Biochemist: The target is a cupin from Amycolatopsis: AAMSVGFARYGKGEKNPWKMTYDEALVITSGTFTVEGPSGSVTARAGEVIYLRSGTEVVYAADEDTELVYVTYPHWLAATESSVEAHRLGDFHEA

The starting binder is a nanobody, with both chains numbered sequentially: EVQLVESGGGLVRAGGSLRLSCAASLRTSEFSIARFGWFRQDPGKEREFVAAILWSSGFTSYPDSVKGRFTISKDNARNAVYLQMNNLKPEDTAVYYCAVDLSGSGAGGSYAYWGQGTQVTVSS

The two are predicted to dock like this:
């Protein structure tokens, strides 16, 4: 299985709930980003990394305008297609 | 092809209200993963996030600057997203854009598709 790598941008105050079907590292390149989870929240600024394990239900939240790189294993599309979350898929778009 | 068309902008006095509409031409599969946003921009300034809605769940988010005054909503039957703007202030003056992210990834992507914008002017 291959990894996936992509870019994301969030506006200050924007949130995106998601259920992890893959492991994920978020490398914050600009701004301040928080991941809210069942065990609490993790906040990272530029130059810091957040790691998320498969099976976790999270809310991605931008405390400031944020840019980040995400890295997943396995590929987020393949992992999602083989899970109960497959209904959330549409056309695939890679950065 | 993906198209977003805004309408509803105009001139309004401070304290007034406007409702913006965004008609979206997307395939059904694209709506299921769509993250819609409203943004605004004055000449010479950075584009500012104003509101977002996840089409499937209806989940909404806002920055503090507009929270409690602006409401984003959707209409499944009309394939439209709306921005209700109440208690408008002169600093809300901007061109407002509808945008959509169709990446489908959990961490999100970039808003790749944008409308032409609609001018909102709030006079004091």
């Amino acid at each position: 299985a291959a990894m996936s790598v992509g870019f994301a941008r969030y506006g200050k105050g924007e949130k995106n709930p998601w259920k992890m079907t893959y492991d994920e590292a978020l490398v914050i390149t600009s701004g301040t980003f928080t991941v809210e989870g069942p065990s609490g929240s993790v906040t990272a600024r530029a130059g810091e990394v957040i790691y998320l394990r498969s099976g976790t239900e999270v809310v991605y939240a931008a405390d400031e305008d944020t840019e980040l790189v995400y890295v997943t294993y396995p590929h987020w599309l393949a992992a999602t297609e083989s899970s109960v979350e497959a209904h959330r898929l549409g056309d695939f778009h890679e950065a | 092809e993906v198209q977003l068309v805004e309408s509803g902008g105009g001139l309004v006095r401070a304290g007034g209200s406007l409702r913006l509409s965004c008609a979206a031409s997307l395939r059904t599969s694209e709506f299921s993963i769509a993250r819609f946003g409203w943004f605004r921009q004055d000449p010479g300034k950075e584009r500012e996030f104003v509101a977002a809605i996840l089409w499937s769940s209806g989940f909404t988010s806002y920055p503090d600057s507009v929270k409690g005054r602006f409401t984003i909503s959707k209409d499944n039957a009309r394939n439209a997203v709306y921005l209700q703007m109440n208690n408008l202030k002169p600093e809300d003056t901007a061109v407002y854009y509808c945008a959509v992210d169709l990446s489908g990834s959990g961490a999100g992507g970039s808003y790749a598709y944008w409308g032409q914008g609609t001018q909102v002017t709030v006079s004091s």

Everything we say about structure and binding rests on computation, not measurement.

Is phenylalanine in place of Gly108, in CDR3, predicted to make this binder stickier to the target?

Structural biologist: No, less sticky. The glycine only grazes the target around Ala8, Tyr10 and Tyr70. The new ring rests against the target's Tyr10, Glu24 and Tyr70, and binder Leu54 reaches target Asn16, but the added contact doesn't pay. I infer that the space is too tight for a ring.

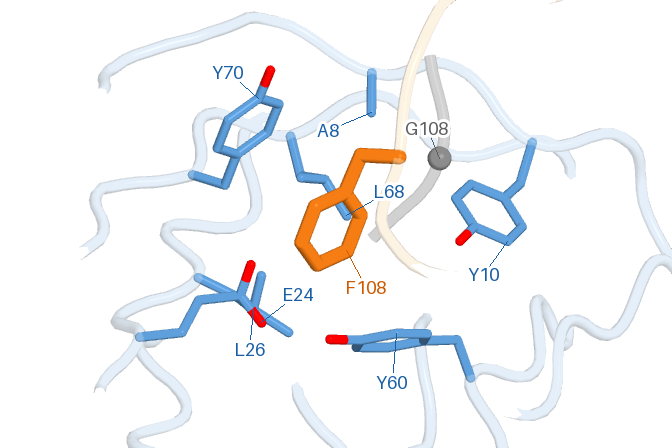
Phenylalanine (orange) in place of Gly108 (gray), with target residues in blue, including Tyr10, Glu24 and Tyr70. Each close-up shows one of several predicted models, with close polar atoms joined by dashes; some don't hold up in repeat predictions, and the text doesn't count them.

Biochemist: Rate tryptophan in place of Phe59, in the binder's CDR2: helps, hurts, or neutral?

Structural biologist: It hurts predicted binding. The phenylalanine lies against the target's Lys15 and Pro17. Tryptophan keeps both and adds the target's Val59, so lost contacts don't explain the drop. The larger double ring may simply fit less comfortably.

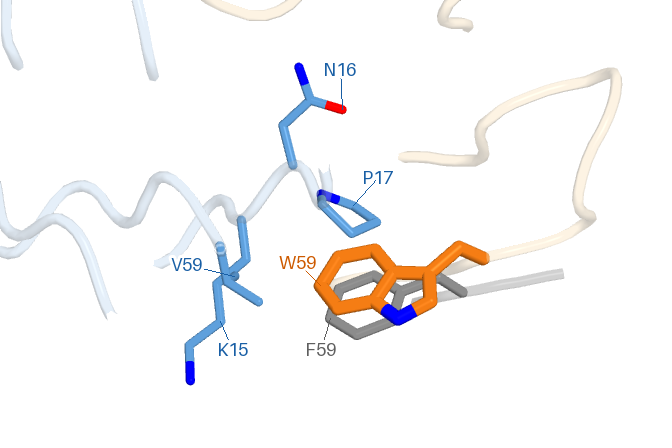
Tryptophan in place of Phe59, beside target Lys15, Pro17 and Val59.

Biochemist: Suppose I say glutamate in place of Tyr113, in CDR3, would impair recognition of the target. True?

Structural biologist: Not true; predicted recognition stays steady. Neither side chain makes lasting contact with the target, which is probably why trading a ring for a negative charge matters so little. We keep the parent.

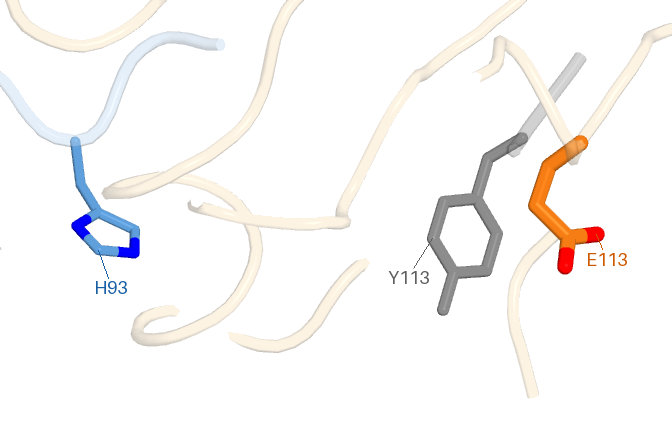
Glutamate in place of Tyr113, with target His93.

Biochemist: Does tryptophan in place of the binder's Gly108 make the modelled complex stickier?

Structural biologist: No, far less sticky. Where glycine just brushes the target, this mutant has no reliable placement, so I can't describe its contacts. Tryptophan is bulkier than phenylalanine and fares worse, which fits the idea of a cramped site.

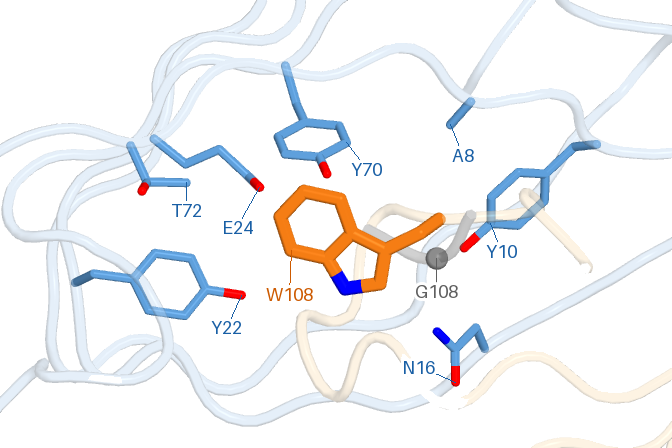
Tryptophan in place of Gly108, among target residues including Tyr10, Asn16, Tyr22 and Tyr70.

Biochemist: How would you rate lysine in place of Arg35, in CDR1?

Structural biologist: It helps, by prediction. Both residues form a salt bridge with the target's Glu14, and the binder's framework residue Phe49 now also touches target Gly13. Lysine's smaller charged tip may let the surfaces settle together while preserving the charge pairing. This mutant becomes the parent.

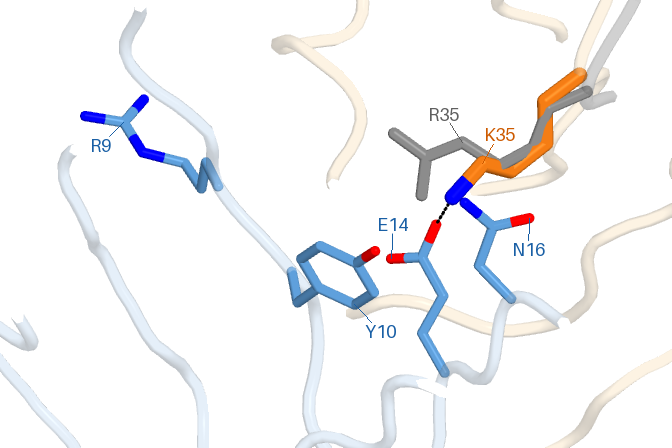
Lysine in place of Arg35, near target Arg9, Tyr10, Glu14 and Asn16.

Biochemist: Aspartate in place of the binder's Phe59 would impair recognition. True?

Structural biologist: True, predicted recognition is severely impaired, and the binder finds no dependable position on the target. The parent's ring covers target Lys15 and Pro17. Aspartate might seem a natural partner for a lysine, but this patch apparently wants a broad nonpolar face, which a short carboxylate can't supply.

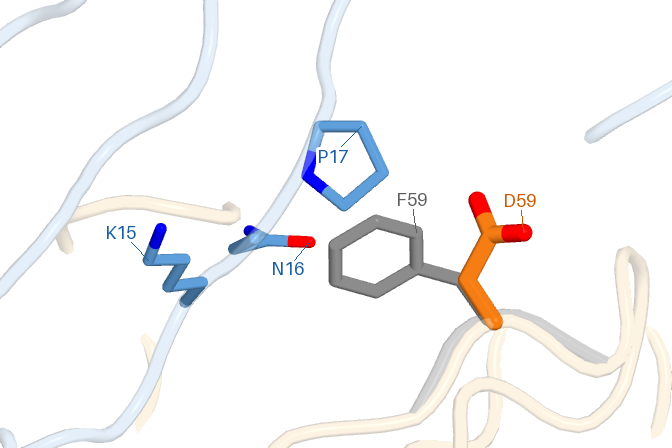
Aspartate in place of Phe59, with the mutant laid onto the parent's pose, near target Lys15, Asn16 and Pro17.

Biochemist: Is the binder expected to be stickier with phenylalanine in place of Tyr111, in CDR3?

Structural biologist: No, much less sticky in the prediction. The tyrosine leans on target Glu14 and hydrogen-bonds to it, whereas phenylalanine holds no stable contact. The binder shifts, and its Lys35 gives up the Glu14 salt bridge for the target's Asn16 and Pro17. Binder Phe49 also leaves target Gly11. Since the swap removes only a hydroxyl, that group probably anchors the arrangement around Glu14.

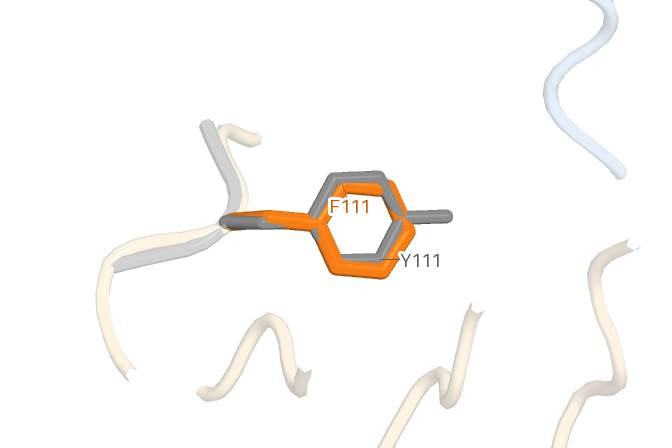
Phenylalanine in place of Tyr111, with the parent laid onto the mutant's pose and no target residue close enough to draw.

Biochemist: Lysine in place of Ser105, also in CDR3: helps, hurts, or neutral?

Structural biologist: It helps predicted binding. In the parent, serine hydrogen-bonds to target Tyr70 and touches Trp76. Lysine does both and also lies along Tyr70, while binder Lys35 gains a hydrogen bond to the backbone of target Lys15. A long carbon chain with a polar tip plausibly suits these aromatic neighbours. We carry this swap forward.

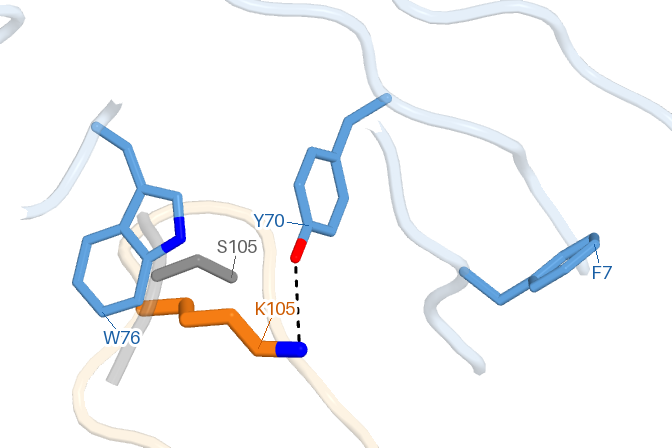
Lysine in place of Ser105, beside target Phe7, Tyr70 and Trp76.

Biochemist: Would it be true to say that methionine in place of the binder's Phe59 impairs recognition?

Structural biologist: True, predicted recognition is badly impaired. Methionine keeps the target's Pro17 but trades Lys15 for Glu57 and Val58. The binder moves, and its Lys35 loses both the salt bridge to target Glu14 and the bond to the Lys15 backbone. Being hydrophobic seems insufficient here; a flat, rigid ring may be what holds the position.

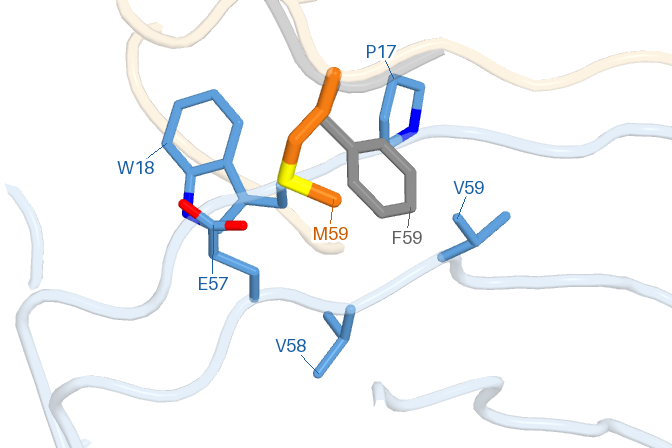
Methionine in place of Phe59, with the parent laid onto the mutant's pose, near target Pro17, Glu57 and Val58.

Biochemist: Does histidine in place of Ser29, in CDR1, make the binder stickier in the prediction?

Structural biologist: No, about equally sticky. Either residue touches target Asp91, so the ring finds no new partner. A backbone hydrogen bond appears between binder Gly109 and target Arg9, without a clear benefit. The parent stays.

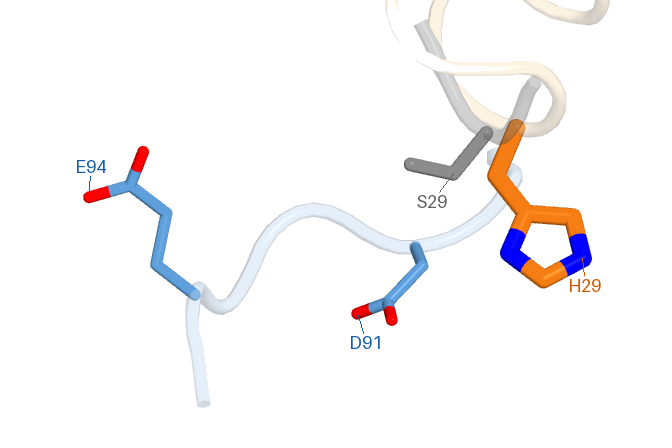
Histidine in place of Ser29, near target Asp91 and Glu94.

Biochemist: What's your rating for alanine in place of the binder's Gly108?

Structural biologist: Neutral, as modelled. Like glycine, alanine only skims the target near Ala8 and Tyr10. Elsewhere, binder Ile33 picks up target Phe92. There seems to be room for a methyl group, though not for the rings, and no reward for adding it. Glycine remains.

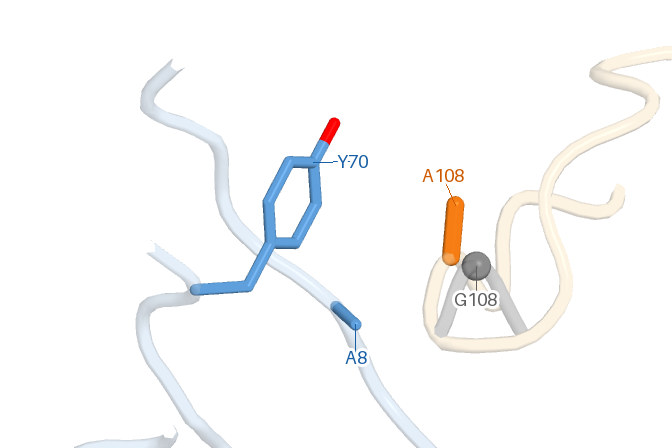
Alanine in place of Gly108, beside target Ala8 and Tyr70.

Biochemist: My claim is that tyrosine in place of the binder's Phe59 would impair recognition. True?

Structural biologist: Not true; recognition is predicted to hold steady. Tyrosine covers target Lys15 and Pro17 just as phenylalanine does, and the backbone bond between binder Gly109 and target Arg9 shows up again. Set beside tryptophan, aspartate and methionine, this suggests the site wants a single six-membered aromatic ring. We keep phenylalanine.

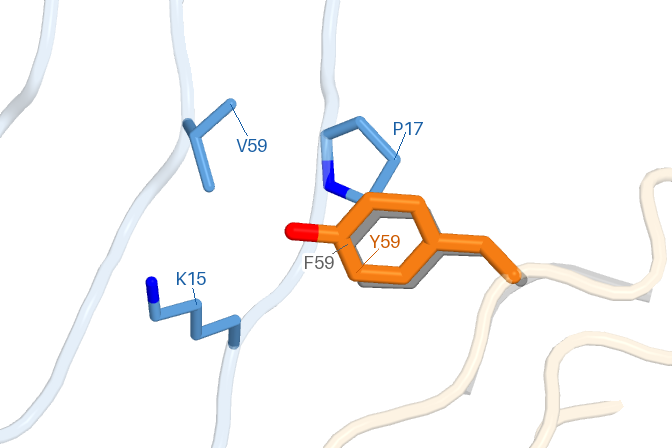
Tyrosine in place of Phe59, beside target Lys15, Pro17 and Val59.

Biochemist: Should we expect a stickier binder with phenylalanine in place of Leu54, in CDR2?

Structural biologist: No, it is predicted to be about as sticky. Leucine touches target Pro17, and phenylalanine extends that to Asn16. The binder's Lys35 also gains a hydrogen bond to target Asn16, and its Lys105 one to target Tyr22. The contacts don't explain why this brings no gain. Either hydrophobic residue seems to serve, and leucine stays.

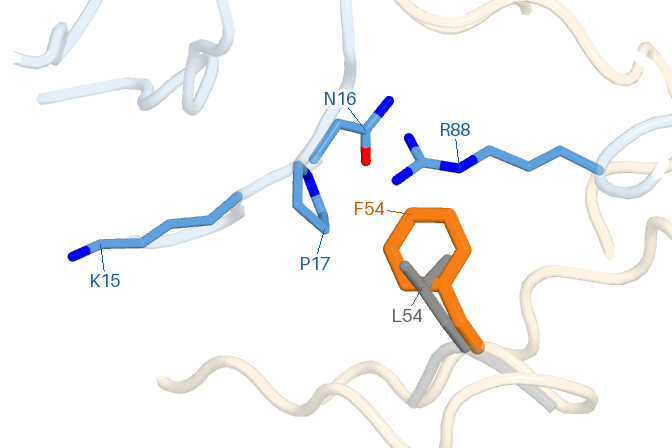
Phenylalanine in place of Leu54, near target Lys15, Asn16, Pro17 and Arg88.

Biochemist: Rate glutamate in place of Ser110, in CDR3.

Structural biologist: It hurts in the prediction. Neither residue makes a persistent target contact, even with target Arg9 nearby. Yet the binder shifts, and its Lys35 leaves target Glu14 and the Lys15 backbone for Asn16 and Pro17. The added negative charge might disturb the loop or the pairing with Glu14, but no direct contact accounts for it.

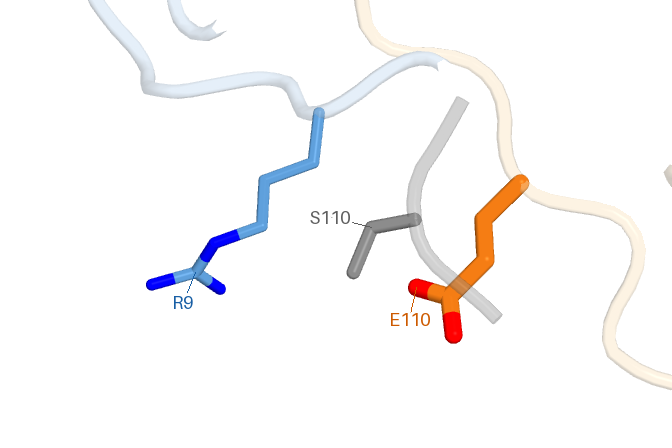
Glutamate in place of Ser110, with target Arg9.

Biochemist: Isoleucine in place of Ala107, in CDR3, would impair recognition. True?

Structural biologist: Not true; predicted recognition improves. Alanine touches the target's Tyr60 and Tyr70, and its backbone hydrogen-bonds to Tyr10. Isoleucine keeps all that, reaches the target's Ala8, Leu26 and Leu68, and adds a backbone hydrogen bond to Asn16. It appears to fill a hydrophobic pocket that alanine leaves partly empty.

Binder Lys105 also bonds to the backbone of target Phe7, and binder Gly109 to that of target Arg9. The gain comes even though binder Lys35 loses its links to target Glu14 and Lys15. This is the new parent.

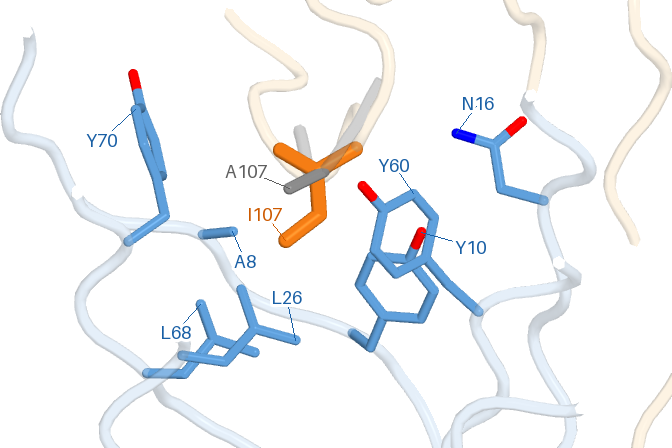
Isoleucine in place of Ala107, among target Ala8, Tyr10, Leu26, Tyr60, Leu68 and Tyr70.

Biochemist: Does asparagine in place of Asp101, in CDR3, make the modelled binder stickier?

Structural biologist: No, about equally sticky. Neither residue engages the target consistently. Binder Lys35 recovers its links to target Glu14 and Lys15, while binder Lys105 lets go of target Phe7, and binder Ile107 of target Ala8 and Asn16. These changes may offset each other, and we keep the parent.

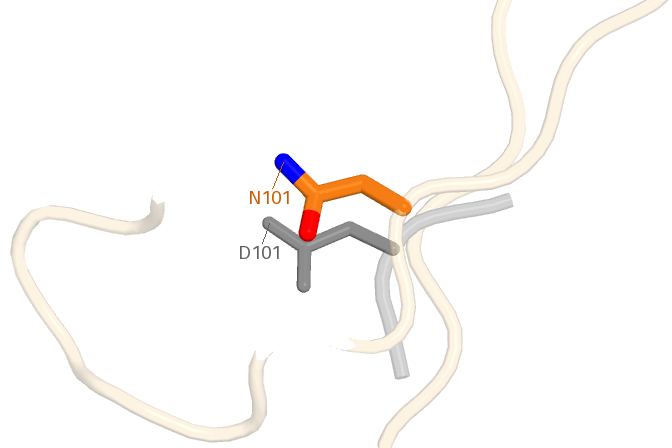
Asparagine in place of Asp101, with no target residue close enough to draw.

Biochemist: Which design comes out best overall?

Structural biologist: The one with lysine in place of Arg35, lysine in place of Ser105 and isoleucine in place of Ala107. It is predicted to bind far better than the starting nanobody, with a confidently modelled interface: EVQLVESGGGLVRAGGSLRLSCAASLRTSEFSIAKFGWFRQDPGKEREFVAAILWSSGFTSYPDSVKGRFTISKDNARNAVYLQMNNLKPEDTAVYYCAVDLSGKGIGGSYAYWGQGTQVTVSS

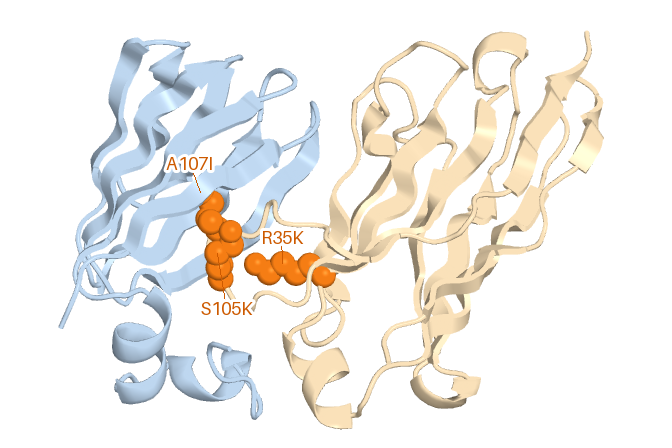
The whole final complex, with the target pale blue, the binder pale orange and the side chains that differ from the start as orange spheres.

Biochemist: So what does this target want from a binder?

Structural biologist: In CDR3, the predictions favor a branched hydrophobic residue at 107, reaching the target's Leu26, Tyr60, Leu68 and Tyr70. They favor lysine at 105 against target Tyr70 and Trp76, and tyrosine at 111, whose hydroxyl holds target Glu14. Lysine is preferred to arginine at binder position 35, although its salt bridge is absent from the best design.

In CDR2, they favor phenylalanine or tyrosine at 59 over target Lys15 and Pro17, with leucine or phenylalanine at 54. Binder Phe49 and Ser61 support the interface around target Glu14, and binder Gly109 pairs with the backbone of target Arg9, though no mutant tests those positions.

The predictions argue against bulky rings at binder position 108, tryptophan, methionine or aspartate at 59, glutamate at 110, and removing the hydroxyl at 111. Extra contacts alone are no guide: the side chain has to suit the space the target offers.